The target was a bacterial antibiotic biosynthesis monooxygenase.

Target sequence: MSVMVTITFPMASDEADRIVGENPHLLGAVRPLLEKHGGRFLFRLLGDGEFTDYDEYPSREAYAAFKAEAQPAIDAFEAALGVSSTDEVRDVVRLG

Starting binder sequence: MSRIKVKLDDDGYILHVGKEGVVVENPDGEVVVFEKSLEDLDDEELARLLAERLREAKEAFSR

Predicted starting complex, target first:
């Protein structure tokens, strides 16, 4: 059963976009690992002073494997943003 | 553009509504994902779409 992973950053999305645009290697380090483990980006939701990325993975195990391999790149990404993200994993019944 | 989580009824369902799609979450934390741009919808069109998405998700959860 595939899973949806929500990843919430307590900062404005355009500020995160600015930092990533100034440091393109940060996304370049994470994206190939995400794709290697079957992840894909669905969409981003904007909140008041925060944003949440919605990703899908083929399984909980696939997401866990991604995190284990990508943790150094994720740590560098969050350090550059100046925030720590939080994630939640939910079972997907049907992808519409 | 503003994005919000919306609780539509007292059954404990949550709709995550963004300009790029809708996620319907049931009380058990399972989700159905609908990927489609919502940018060009007026309030009536959006309300009808969200009701349809909730109905479709409830059918999927019942299997």
């Amino acid at each position: 059963m595939s899973v949806m992973v929500t990843i919430t950053f307590p900062m404005a999305s355009d500020e995160a976009d600015r930092i990533v645009g100034e440091n393109p290697h940060l996304l370049g380090a994470v994206r190939p690992l995400l794709e290697k483990h079957g992840g894909r980006f669905l969409f981003r939701l904007l909140g008041d002073g925060e944003f949440t990325d919605y990703d899908e993975y083929p399984s909980r195990e696939a997401y866990a494997a991604f995190k284990a391999e990508a943790q150094p790149a994720i740590d560098a990404f969050e350090a550059a943003l100046g925030v720590s993200s939080t994630d939640e994993v939910r079972d997907v019944v049907r992808l519409g | 553009m503003s994005r919000i989580k919306v609780k539509l009824d007292d059954d404990g369902y949550i709709l995550h509504v963004g300009k790029e799609g809708v996620v319907v979450e049931n009380p058990d934390g399972e989700v159905v994902v609908f990927e489609k741009s919502l940018e060009d919808l007026d309030d009536e069109e959006l309300a009808r779409l969200l009701a349809e998405r909730l109905r479709e998700a409830k059918e999927a959860f019942s299997r």

Every structure and binding outcome here was computed, with no experimental affinity measurements behind it.

In the first step, V31A was predicted to hurt binding. V31, on the binder's fourth strand, had packed against target M4, R90 and V92 and made backbone hydrogen bonds with target D91 and V93. With alanine, no reliable complex emerged. Alanine can form the same backbone bonds, but its smaller size and weaker strand preference probably undermined the pairing. The starting sequence remained the working design.

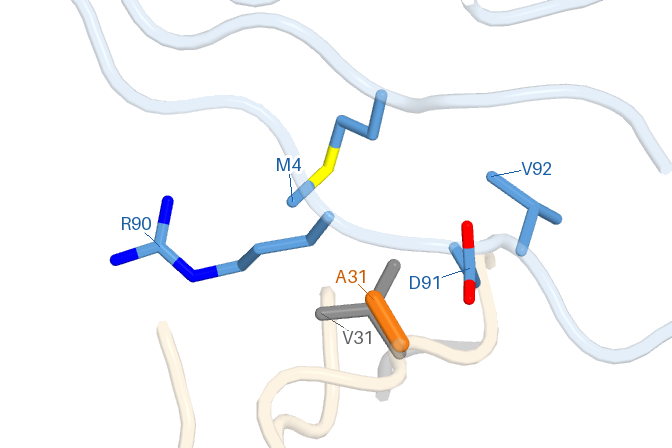
V31A beside target M4, R90, D91 and V92, with the old side chain in gray, the new one in orange and target residues in blue. Throughout, dashed lines are the polar contacts of just the one model drawn; only those that persist from model to model count as bonds in the text.

Introduced into the working design, E25D loosened predicted binding and was dropped. E25, on the binder's third strand, had lain against target R90 and formed a salt bridge with it. Aspartate kept the charge but gave no dependable pose, perhaps because it was one methylene short of the necessary reach.

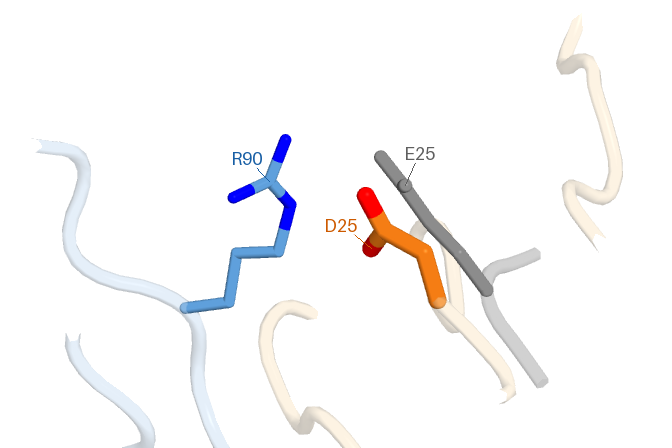
E25D laid onto the earlier design's pose, near target R90.

E25I was judged likely to be detrimental and was not kept. Isoleucine offered a hydrophobic surface for the stem of target R90 but no charge for its tip. The binder's placement became uncertain, suggesting that packing could not replace the salt bridge.

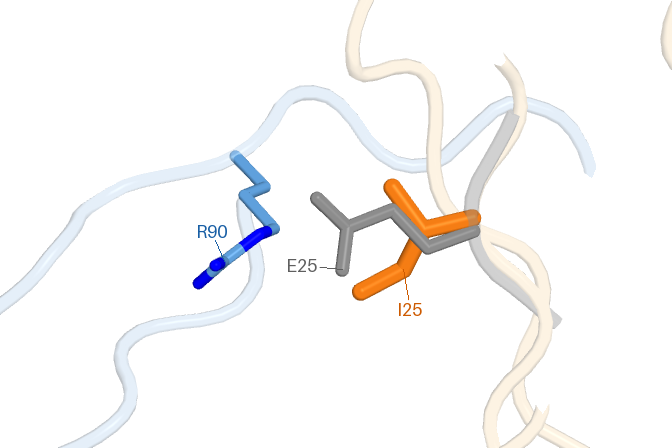
E25I laid onto the earlier design's pose, near target R90.

E25R was predicted to weaken binding and was set aside. Arginine put a positive charge where glutamate had paired with target R90, plausibly turning attraction into repulsion. No convincing complex was modelled.

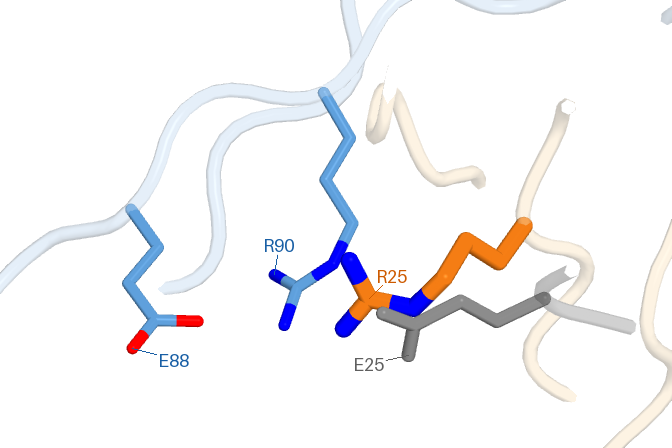
E25R laid onto the earlier design's pose, near target E88 and R90.

E25A appeared to hurt predicted binding, and the binder again lacked a settled pose. Alanine added neither bulk nor repulsion, so simply losing glutamate's contacts with target R90 seemed costly. Together, these substitutions suggested that both length and negative charge mattered, and E25 stayed.

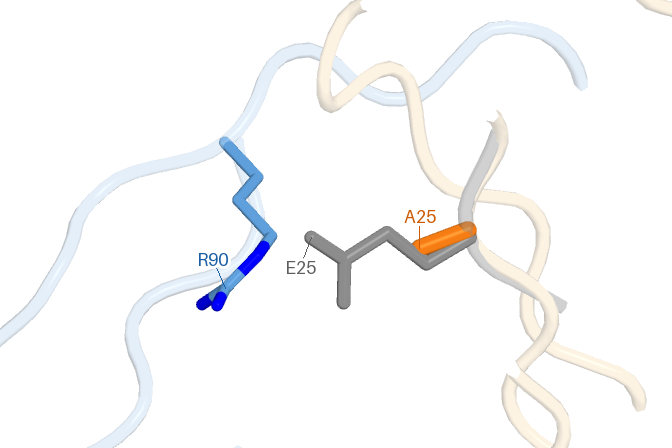
E25A laid onto the earlier design's pose, near target R90.

Built into the working design, V32M roughly preserved predicted binding. V32, on the fourth strand, had rested against target R94, whereas the longer methionine touched target V93 and L95. Binder V33 traded its contact with target L95 for one with V92 and lost its backbone hydrogen bond to R94, while binder A60 reached target L95. Binder E30 moved away from the like charge of target D91, but binder E35 approached that of target E56. These changes apparently balanced, and the mutation was not retained.

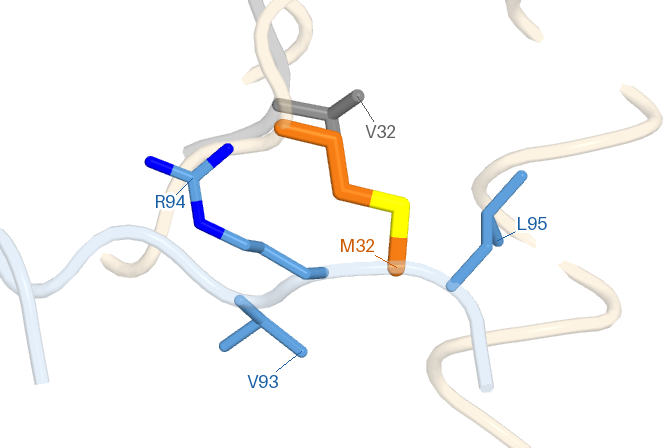
V32M beside target V93, R94 and L95.

V23W was expected to be unfavorable for binding and was discarded. V23, on the third strand, had nestled against the hydrophobic side chains of target M4 and F43. Tryptophan yielded no trustworthy pose, possibly because its large ring did not fit the available space.

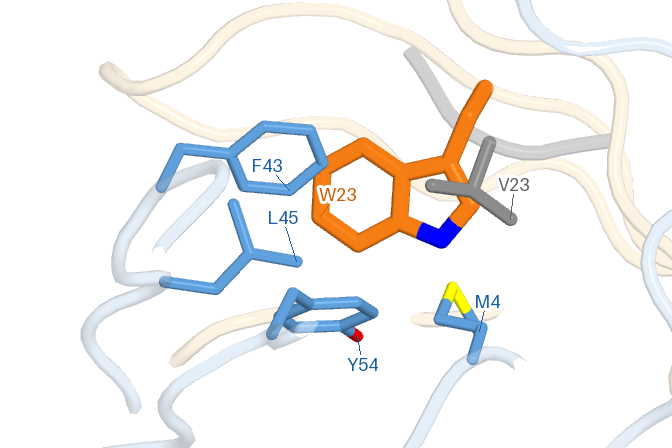
V23W laid onto the earlier design's pose, near target M4, F43, L45 and Y54.

E30T was predicted to weaken binding, so E30 stayed. This fourth-strand glutamate had packed against target V93 while sitting close to the negative charge of target D91. Threonine removed that charge conflict, yet the complex became uncertain. The longer side chain's packing may have been worth more than the repulsion cost.

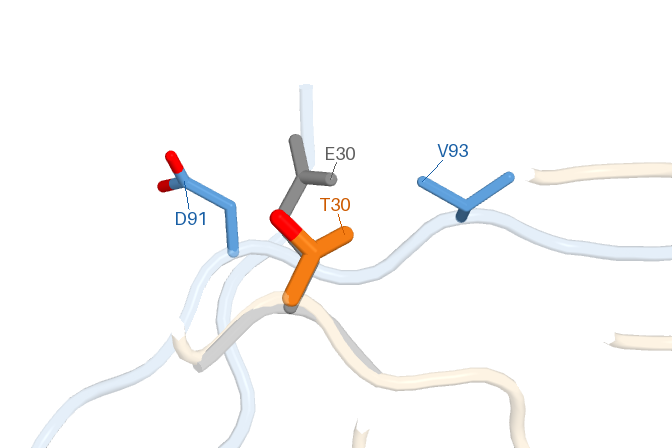
E30T beside target D91 and V93.

F61W looked neutral for predicted binding and was not adopted. Both aromatic rings reached from the binder's helix to target V93. With tryptophan, binder V32 and F34 gained contact with target L95, while V32 left target R94 and binder V33 lost both its backbone bond to R94 and its packing on L95. The larger ring apparently rearranged contacts without a net benefit.

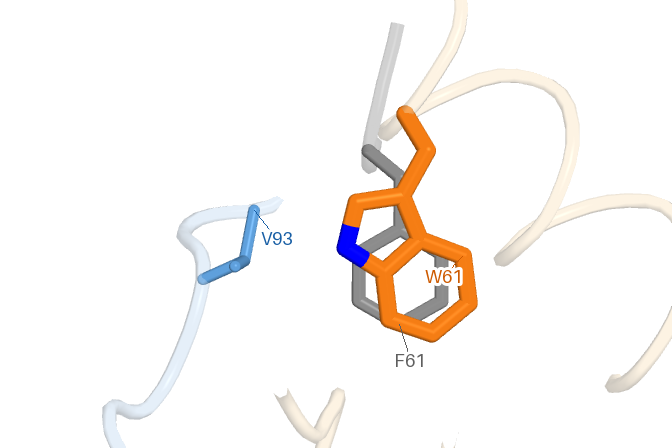
F61W beside target V93.

R63Q tightened predicted binding and entered the working design. Neither arginine nor glutamine, at the binder's C-terminal end, made a lasting contact with the target. Binder E30 was no longer close to the like charge of target D91, which may have helped, although the contacts did not show how the mutation caused that shift.

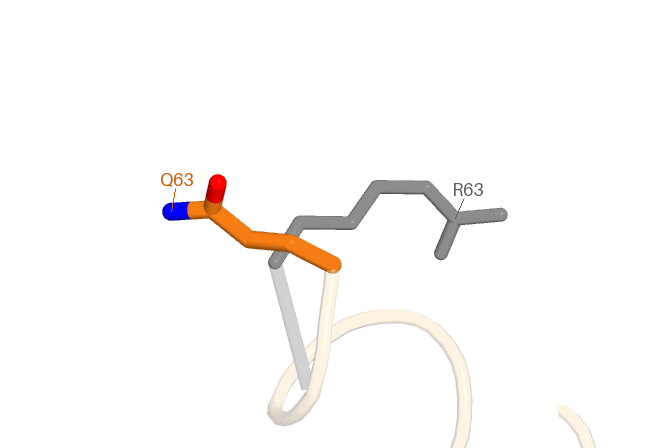
R63Q, with no target residue close enough to be drawn.

V23I was judged likely to be detrimental and was left out. In the working design, V23 now touched target Y54 as well as M4 and F43. Isoleucine added only a methyl group, yet no reliable pose was found, a result the contacts did not explain.

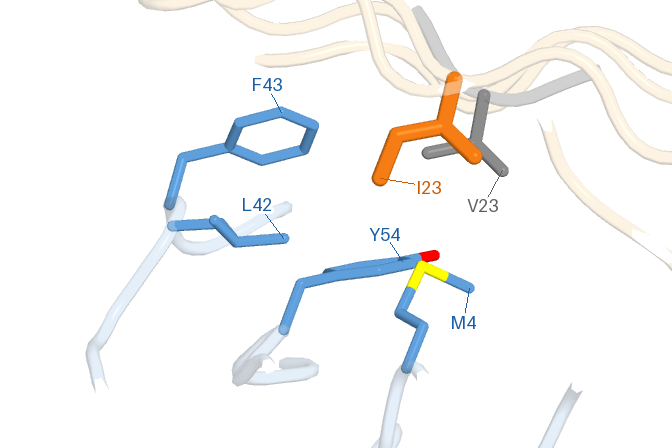
V23I beside target M4, L42, F43 and Y54.

R3I was predicted to strengthen binding and was carried forward. R3, on the binder's first strand, had packed against target L45 and L46, which isoleucine only grazed. More packing therefore could not account for the gain. Removing a charge beside the leucines, or stabilizing the strand with a β-branched residue, may have contributed.

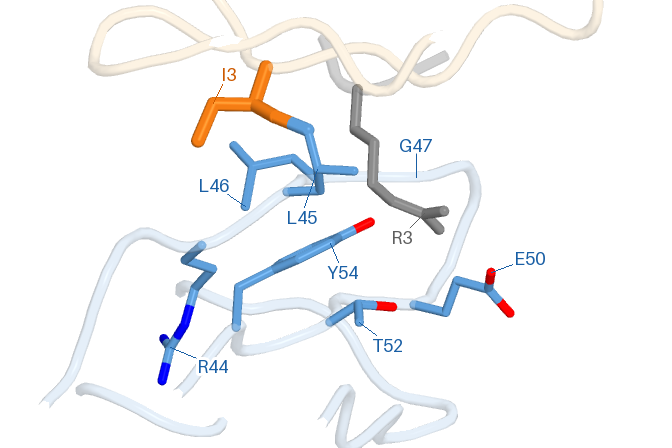
R3I near target R44, L45, L46, G47, E50, T52 and Y54.

Tried again with I3 in place, V23I appeared to hurt predicted binding severely and was dropped. Valine had still contacted target M4, F43 and Y54, while isoleucine again left the complex unresolved. In these surroundings, the site seemed sensitive to even a small increase in size.

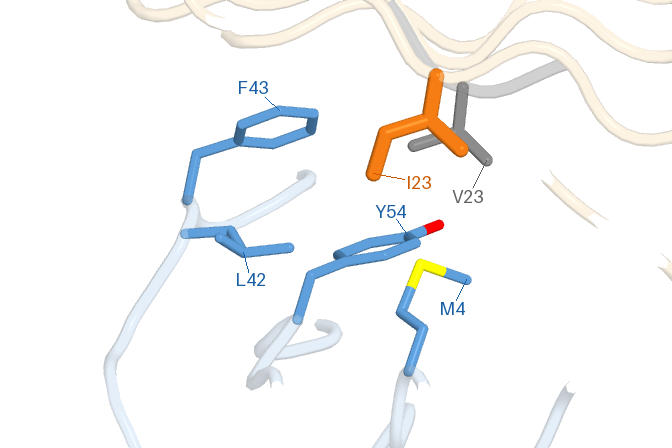
V23I, on the design carrying R3I, beside target M4, L42, F43 and Y54.

Placed in the working design, V32L greatly loosened predicted binding and was rejected. V32 had packed against target V93 and R94, and leucine gave no credible pose. Because methionine had been tolerated earlier, size alone was an unlikely cause. Leucine's forked end may have fitted less readily than either compact valine or flexible methionine.

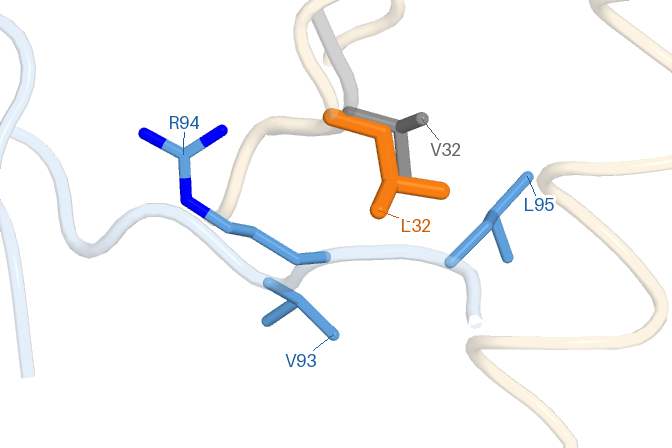
V32L beside target V93, R94 and L95.

G12D was expected to be strongly beneficial and joined the working design. Position 12, on the binder's second strand, had no persistent target contact before or after. Elsewhere, binder V32 shifted from target R94 to L95, and binder F34 also met L95. Binder V33 moved from target L95 to V92 and lost its backbone bond to R94. Similar shifts had accompanied neutral mutations, so they did not explain the large gain. Replacing flexible glycine may instead have steadied the binder's fold.

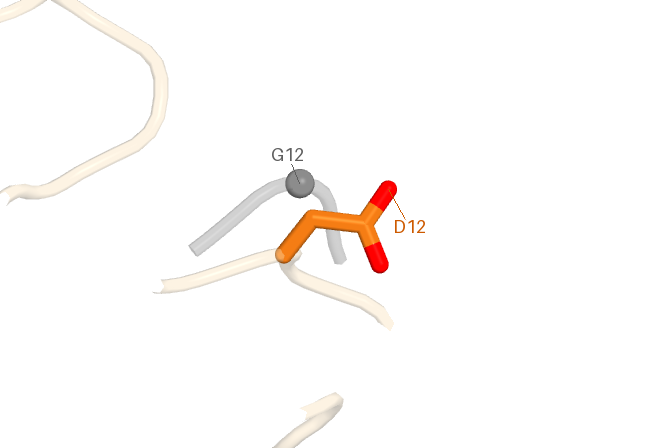
G12D, with no target residue close enough to be drawn.

L8F was predicted to weaken binding substantially and was not kept. Neither residue at this first-strand position made steady contact with the target. The cause was presumably indirect, perhaps a bulky ring disturbing the binder's own packing.

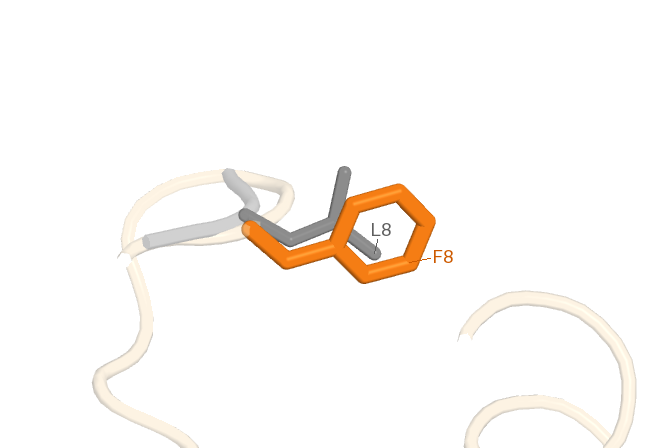
L8F, with no target residue close enough to be drawn.

V23I+V33I+R55K appeared to help predicted binding, and all three mutations entered the working design. I23 kept valine's contacts with target M4 and F43 and also reached Y54. On the fourth strand, I33 retained target V92 and added packing against L42 and E56, while binder E35 no longer sat near the like charge of target E56. Position 55, in the helix, had no stable target contact as either arginine or lysine.

Fuller packing was a plausible explanation, but no single mutation could be credited. V23I had twice scored worse alone, so its acceptance here may have depended on its companions or on the earlier G12D.

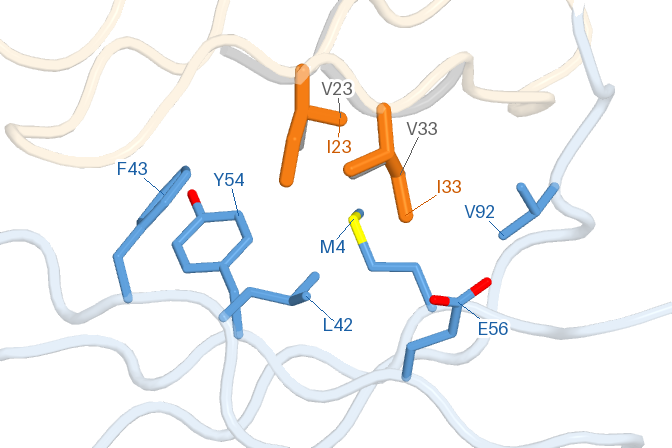
V23I and V33I beside target M4, L42, F43, Y54, E56 and V92.

The best design overall carried R3I+G12D+V23I+V33I+R55K+R63Q. It was predicted to bind far better than the starting design, with a confidently modelled interface.

Final binder sequence: MSIIKVKLDDDDYILHVGKEGVIVENPDGEVVIFEKSLEDLDDEELARLLAERLKEAKEAFSQ

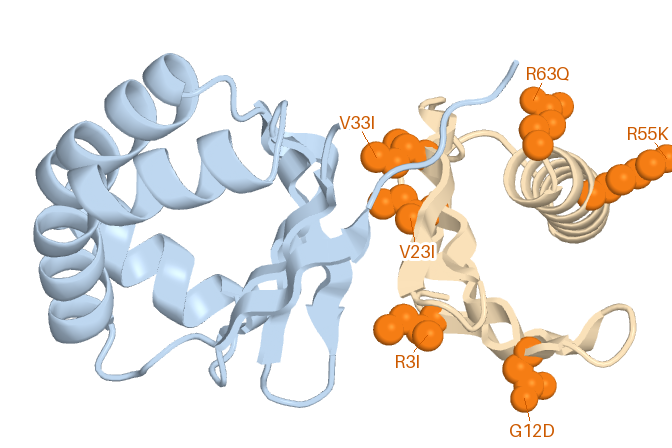
The whole final complex, with the target in pale blue, the binder in pale orange and side chains that differ from the start as orange spheres.

For this target, the predictions favored a binder strand paired with the C-terminal segment. Valine at binder position 31 anchored it, making backbone bonds to target D91 and V93 and packing against M4, R90 and V92. Around it, binder V32, F34 and A60 covered target L95, while E30, V32 and an aromatic residue at 61 covered target V93. Modest β-branched hydrophobic residues suited binder position 23, against target M4, F43 and Y54, and position 33, against target L42, E56 and V92, although isoleucine at either was favored only in combination.

Among polar contacts, the predictions favored glutamate at binder position 25, paired with target R90. The salt bridge from binder E35 to target R40, the hydrogen bond from binder H16 to target Y54 and the packing of binder E20 on target F43 were present in both the starting and final designs, but were never tested by mutation.

The predictions argued against shrinking binder V31, replacing E25, or introducing threonine at 30, tryptophan at 23, leucine at 32 or phenylalanine at 8. They also favored binder I3, D12 and Q63, which had little or no target contact, suggesting that residues beyond the contact surface helped determine how well it was presented.